# Fitting a minibinder to molybdenum cofactor cytidylyltransferase

Let's begin with the surface our binder covers on its target, molybdenum cofactor cytidylyltransferase from Oryzomicrobium. Strands offer a largely hydrophobic stretch of leucine, valine and alanine. The neighboring helices and loops add prolines, histidines, a phenylalanine and scattered charges.

The target sequence is: MAPPTSRPQRTTVRQPTRPVIGLLLAAGYARRYGGEKLLEPLPYNLPHADRGTPVALAAAQSLKSACDLVLAVVRPGSPASVLLGHHGIALVPVATEPEPGLGDSLATGIRRSLAFNPQGWLVTLADMPFIHPDTPRAVATALRQGASIAAPVYQGQRGHPVAFARHLEPSLSALHGEQGARHLLMQPDTRLVEVDDPGCLVDLDRSEDWPRNWPGRAA

Our starting design, a helical minibinder of 65 residues, is: MTTKEILEFIKEHKPQAKKSYKKEFEKFSDNEEIRKFLEKSKKFYEKEYKQVVKDLEEEVKKEEQ

Backbone model:
Amino acid sequence: MAPPTSRPQRTTVRQPTRPVIGLLLAAGYARRYGGEKLLEPLPYNLPHADRGTPVALAAAQSLKSACDLVLAVVRPGSPASVLLGHHGIALVPVATEPEPGLGDSLATGIRRSLAFNPQGWLVTLADMPFIHPDTPRAVATALRQGASIAAPVYQGQRGHPVAFARHLEPSLSALHGEQGARHLLMQPDTRLVEVDDPGCLVDLDRSEDWPRNWPGRAA
Amino acid sequence: MTTKEILEFIKEHKPQAKKSYKKEFEKFSDNEEIRKFLEKSKKFYEKEYKQVVKDLEEEVKKEEQ
């Protein structure tokens, strides 16, 4: 009878074999906002970010809750790139000549992370600071369970983040200009994940888009 | 935020980067491609900090003239 020796335990929580990569798209110019939108401090507490947290960092923290690694796709020379780097968010520079669209930014992040052998990606915009962490977690769960594409739905409307499985890499890498991934979301096998999170629909496009307050999620 | 406020904000948040990148490195000790990427990302961040601060300092001077 073998003695009851415990097997050697290395209980270090490390990354799974095939990581889920978060892509935070942060290369926009914020022309309709009239300033450095991504640096603007939150005027109230959110479940994932305290009052005073910059917009882009709040968005990153929400996404980071569900991903093994978050990359921010940034314009070289932008103050937002420095802010995100201060907080350990890994940076992927996008080419700025010609001026990048959302398709260019997404494709850049996909191509740069492919060597990591990802299971897939969660993609969101840096100007969406209100997404509750449960939303990316639910979307990531759908991805890990085999969904090709997963998107959250709040009150019948699709929001962010959106998950894409690894096999969509050729379609995602081919994006350019202002072509987002919208046409991929129209595929009938997209997994829709019901969430109780109005923040998955809210971006800050103009300075007047700030809600007067943001109800906290009940504990 | 004014250009000067952005500059002060960026400089104020400088000190945490080394610690943050070290934590990410530890998480991926068994994925060489991620580790190589994180090294390159840290170098890019260090270059970006210097360039962004320089550009903002120059812009503040122009606005004060």

Every structure and change in binding here is a computational prediction, not an experimental observation. We compare each candidate with the parent sequence, the best design so far, and carry its mutations forward only if it scores above that parent.

## 1. E24Q

We start with E24Q in the binder's second helix, and predicted affinity holds about steady. Glutamate forms a salt bridge with target K64, while glutamine hydrogen-bonds to the backbone of target G88. One polar contact may compensate for the other. We keep the parent sequence.

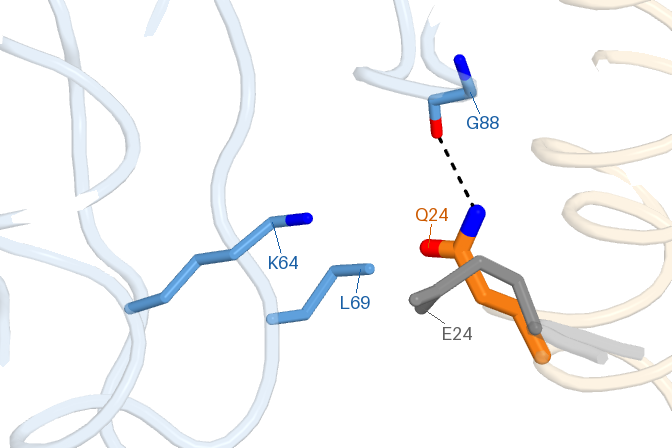
E24Q is shown with the old side chain in gray, the new one in orange, and target K64, L69 and G88 in blue. These views use one predicted model apiece and draw its polar contacts as dashes; the discussion ignores those that don't recur across predictions.

## 2. E33Q

In the third helix, E33Q is predicted to be harmless, though no improvement. Glutamate rests against target A115 and F116, and glutamine keeps only A115. The negative charge seems dispensable here.

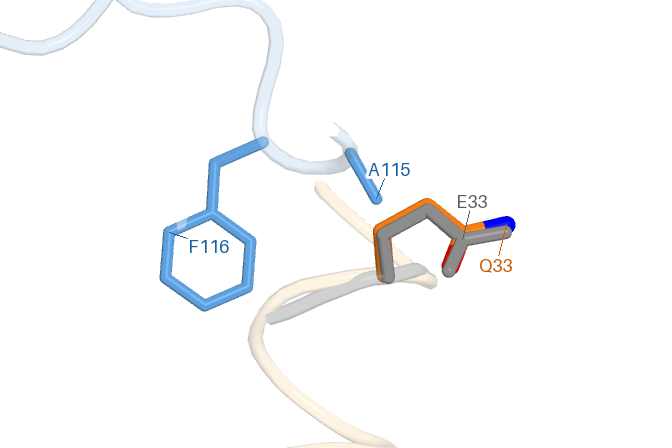
E33Q appears beside target A115 and F116.

## 3. I10Y and L38W

Now we pair I10Y in the first helix with L38W in the third, and predicted affinity falls. Tyrosine trades a backbone hydrogen bond to target H86 for bonds to the backbone of P79 and L83. Tryptophan presses against target L69, A90 and F116, where leucine made little contact. Binder M1 and I6 lose contacts, so the added bulk may shift the binder, but this pair cannot tell us which mutation is responsible.

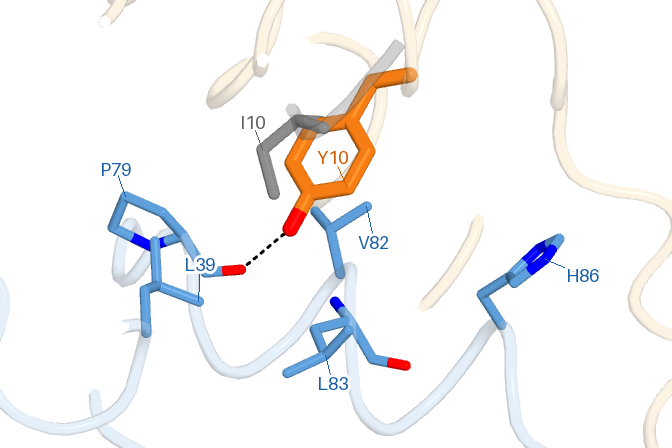
I10Y is drawn with target L39, P79, V82, L83 and H86.

## 4. E48D

Shortening a third-helix acid with E48D leaves predicted affinity about the same. Like glutamate, aspartate touches target P76 and hydrogen-bonds to S81 and the G77 backbone. Either length apparently reaches these partners, and E48 stays.

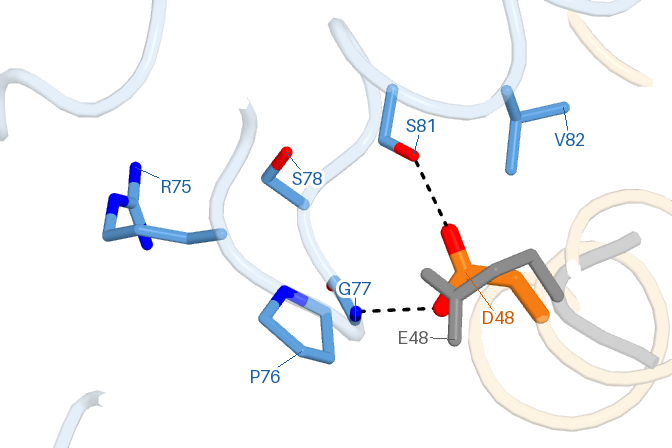
E48D is shown with target residues including P76, G77 and S81.

## 5. D30G and F37L

Combining D30G in a loop with F37L in the third helix is expected to enhance affinity. Position 30 has no lasting target contact before or after. Leucine keeps phenylalanine's contacts with target L71, R112 and F116 but gives up A90 and V92, while binder F44 gains target V74.

A more flexible loop or a smaller side chain might help the helix settle, though we cannot separate the two. Both mutations enter the parent sequence.

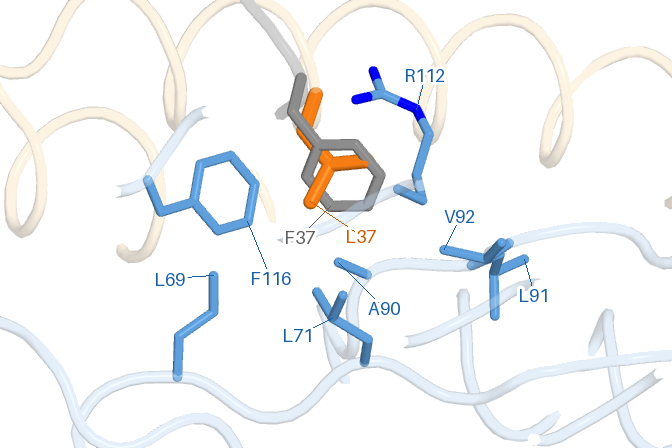
F37L appears with target residues including L71, A90, V92, R112 and F116.

## 6. S20A and I34L

With S20A in a loop and I34L in the third helix, the candidate is predicted to bind much more weakly. Alanine still touches target H87 but lacks the hydroxyl for serine's hydrogen bond to the H86 backbone. Leucine keeps target F116 and loses L69, and binder K27 loses its bond to the backbone of target D68. Either mutation could be costly.

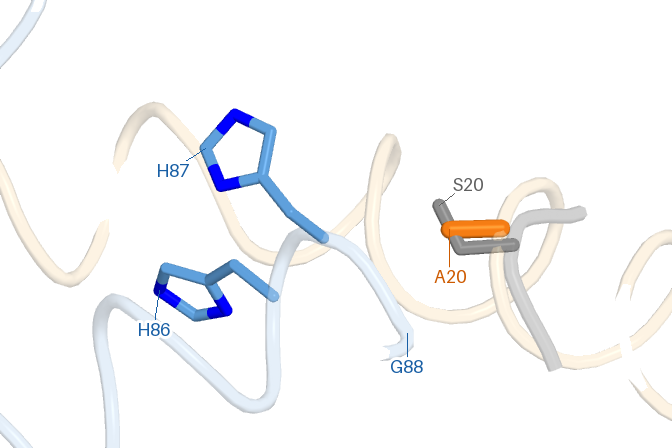
S20A is drawn beside target H86, H87 and G88.

## 7. F44E

Next comes F44E in the third helix, and predicted affinity falls sharply. The ring covers target V74, P76, L91 and P93, whereas glutamate only grazes the last two. This is a single mutation, so the inference is fairly direct: a charged group is a poor cover for this hydrophobic patch.

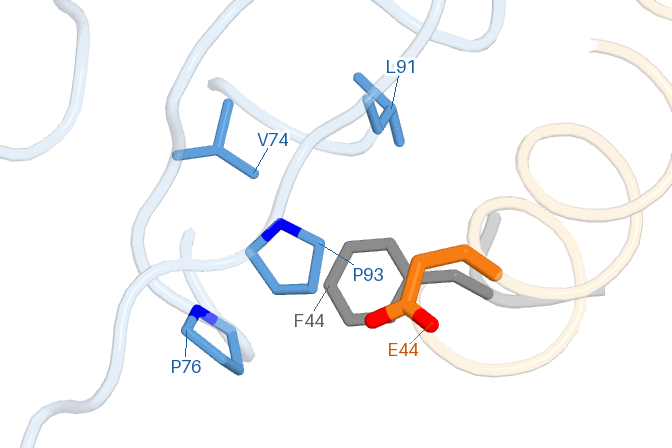
F44E is shown with target V74, P76, L91 and P93.

## 8. E33W and S41T

The third-helix pair E33W and S41T scores far below the parent sequence. Tryptophan retains target A115 and F116. Threonine keeps serine's contact with target A90 and its hydrogen bond to the L91 backbone, and adds packing against L91. Although binder K14 leaves target H86, the contacts don't explain so large a drop.

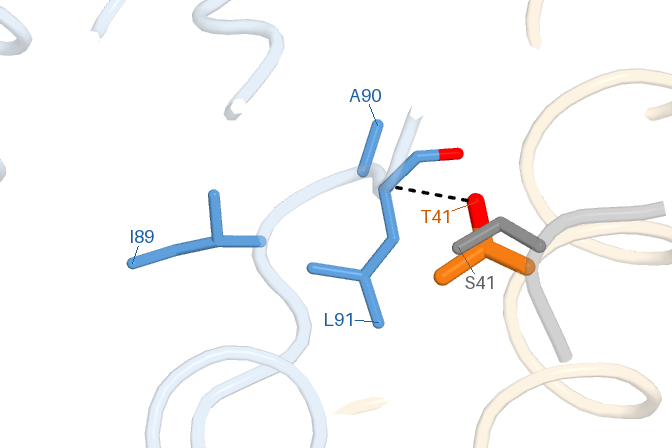
S41T appears alongside target I89, A90 and L91.

## 9. I6E and H13T

In the first helix, I6E with H13T is expected to reduce affinity. Isoleucine lies against target E36, L39 and P79, while glutamate only skims the first two. Threonine keeps histidine's contact with target H86 and adds a backbone hydrogen bond, but binder I10 and Y45 lose their bonds to that residue. Lost packing, an acid near target E36 and the rearranged bonds could all contribute.

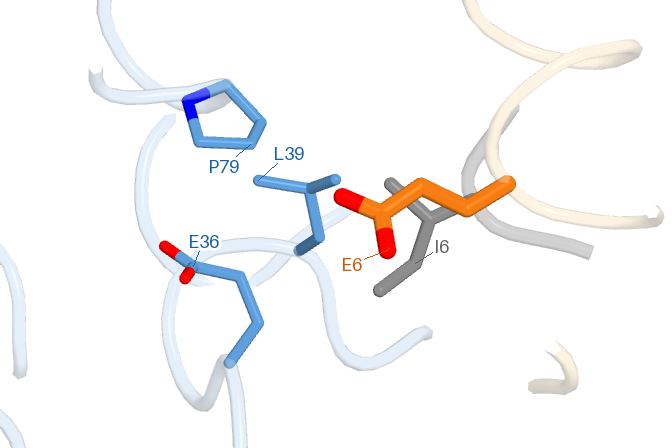
I6E is drawn with target E36, L39 and P79.

## 10. M1F and V52A

Changing the binder's tip with M1F and its third helix with V52A is predicted to be very harmful. Methionine touches target L39 and P41 and makes a backbone hydrogen bond to E40, but phenylalanine finds no stable partner. Valine covers target G77, P79 and V82, while alanine scarcely reaches V82. Both sites lose packing, so we can't apportion the cost.

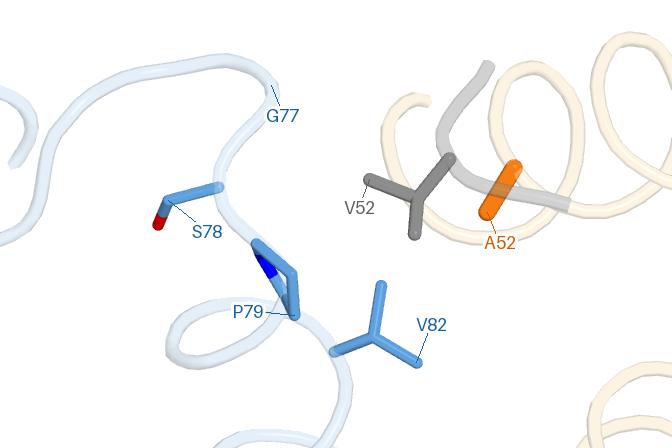
V52A is shown beside target G77, S78, P79 and V82.

## 11. I10Y

We return to I10Y, now alone, and it scores about level with the parent sequence. Tyrosine keeps target V82, adds L39 and P79, and again exchanges the H86 hydrogen bond for bonds to the P79 and L83 backbone. Binder F9 loses target P54 and L83, perhaps offsetting those gains, and I10 stays. This points toward L38W as the trouble in candidate 3, although the parent has since changed.

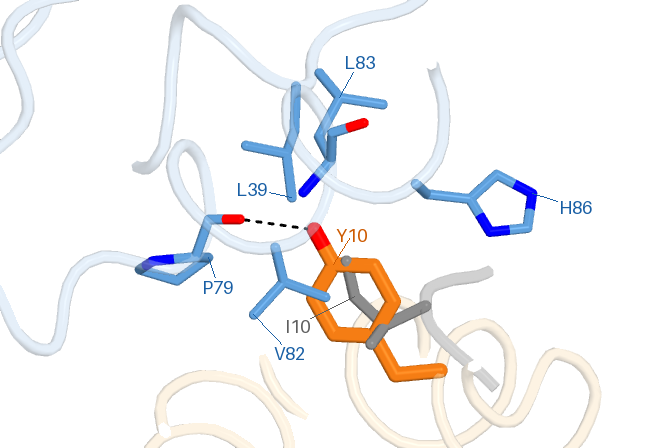
I10Y appears with target L39, P79, V82, L83 and H86.

## 12. E33Y and Y45E

With E33Y and Y45E, both in the third helix, predicted affinity falls steeply. Position 33 keeps target A115 but loses F116. Binder Y45 lies across target V82, G85 and H86 and hydrogen-bonds to H86, whereas glutamate touches only G85 and L91. Since E33Q also loses F116 without a predicted penalty, Y45E is the likelier cause, though it is not tested alone.

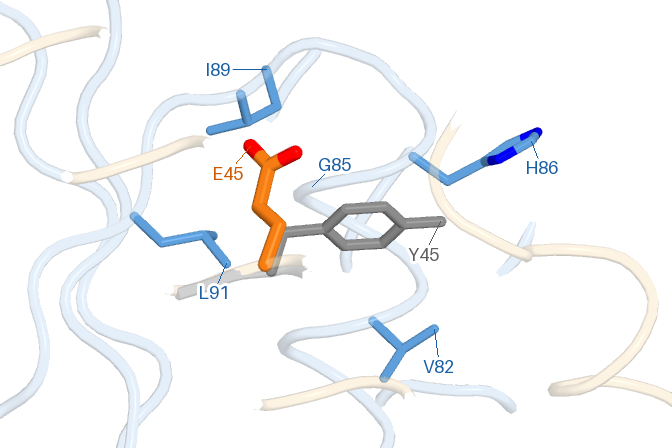
Y45E is drawn with target V82, G85, H86, I89 and L91.

## 13. I34L

On its own, I34L is expected to reduce affinity greatly. Both isomers touch target L69 and F116, so the local contacts don't explain it. Elsewhere, binder I6 loses target L39, and binder K27 again loses its bond to target D68. Isoleucine branches closer to the backbone, and that shape may matter for seating the helices. This mutation could account for candidate 6 without any cost from S20A.

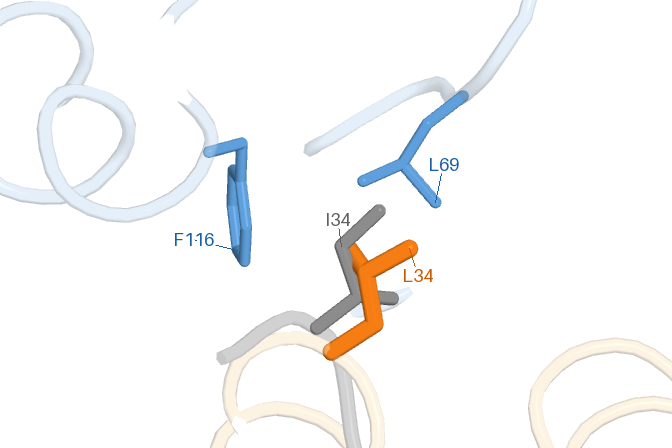
I34L is shown with target L69 and F116.

## 14. F28W and E48K

A candidate carrying F28W in the second helix and E48K in the third is predicted to bind more weakly. Tryptophan keeps target L69 and extends to Q15, P16 and D68. Lysine still touches target P76 but loses the hydrogen bonds to G77 and S81. Unlike glutamate and aspartate, its side chain cannot accept hydrogen bonds, which offers an explanation, though tryptophan may contribute too.

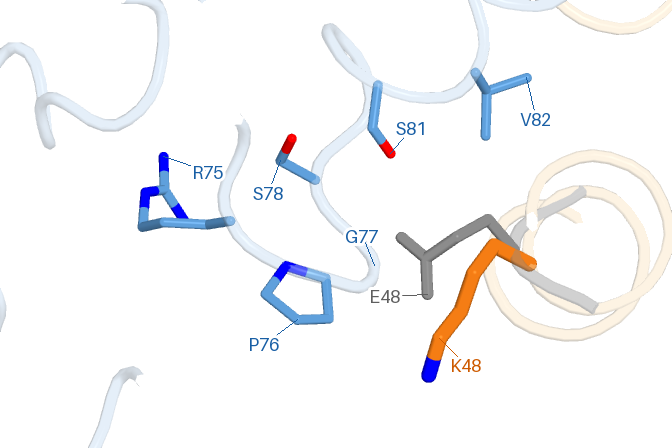
E48K appears with target residues including R75, P76, G77 and S81.

## 15. L37I and Y49Q

Together in the third helix, L37I and Y49Q score far below the parent sequence. Isoleucine retains target R112 and F116 but loses L71. Glutamine retains target V82 but loses tyrosine's contact with H86. Altered branching, the missing ring, or both may loosen the fit.

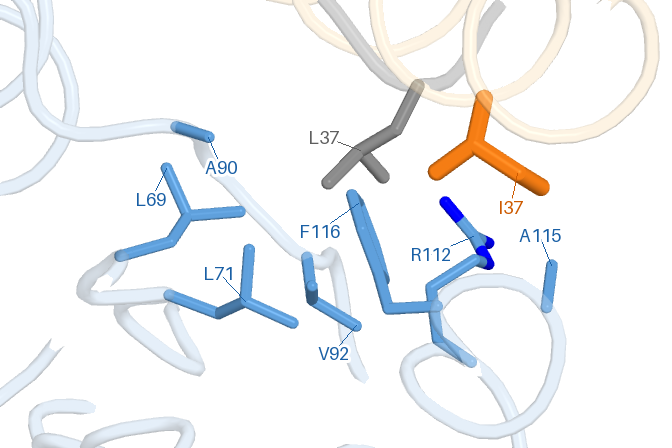
L37I is drawn with target residues including L71, R112 and F116.

## 16. A17G

In the loop after the first helix, A17G is predicted to be helpful. Alanine only brushes target G85 and H86, and glycine has no persistent contact. The neighbors rearrange: binder F9, I10 and H13 gain target L39, P79 and L83, respectively, while binder I6 loses L39, and binder I10 and K14 lose their links to H86. Glycine's backbone freedom may let the first helix reseat. We carry A17G forward.

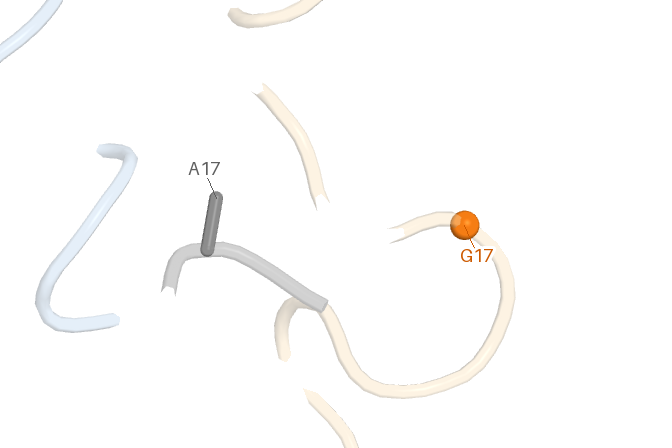
A17G is shown with the old binder laid onto the new pose and no target residue near enough to draw.

## What this target wants

The best design carries A17G, D30G and F37L. It is predicted to bind much more tightly than the start, with a confidently modelled interface.

Its sequence is: MTTKEILEFIKEHKPQGKKSYKKEFEKFSGNEEIRKLLEKSKKFYEKEYKQVVKDLEEEVKKEEQ

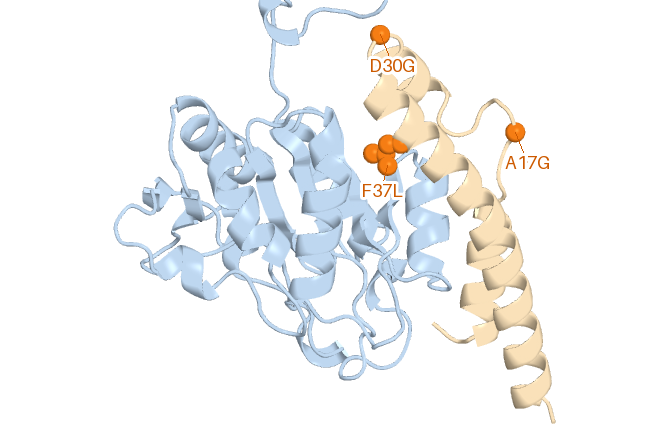
The whole final complex shows the target in pale blue, the binder in pale orange, and side chains that differ from the start as orange spheres.

So what do the predictions favor? Above all, they favor a closely fitted hydrophobic face on the binder's third helix. The clearest cases are F44, over target V74, P76, L91 and P93, and I34, against target L69 and F116. Glutamate at 44 and even leucine at 34 carry large predicted penalties. Paired mutations give more tentative support for keeping aliphatic L37 and V52, small S41, aromatic Y45 and Y49, and hydrophobic M1 and I6.

At binder position 48, the predictions favor an acid of either length, able to hydrogen-bond to target G77 and S81. They tolerate glutamine at 24 or 33 and tyrosine at 10. Added bulk deserves caution, since every candidate introducing tryptophan scores below its parent, though always with a second mutation present.

Finally, the predictions favor glycine in the binder's loops, at 17 and possibly at 30, where flexibility may help the helices settle onto the target.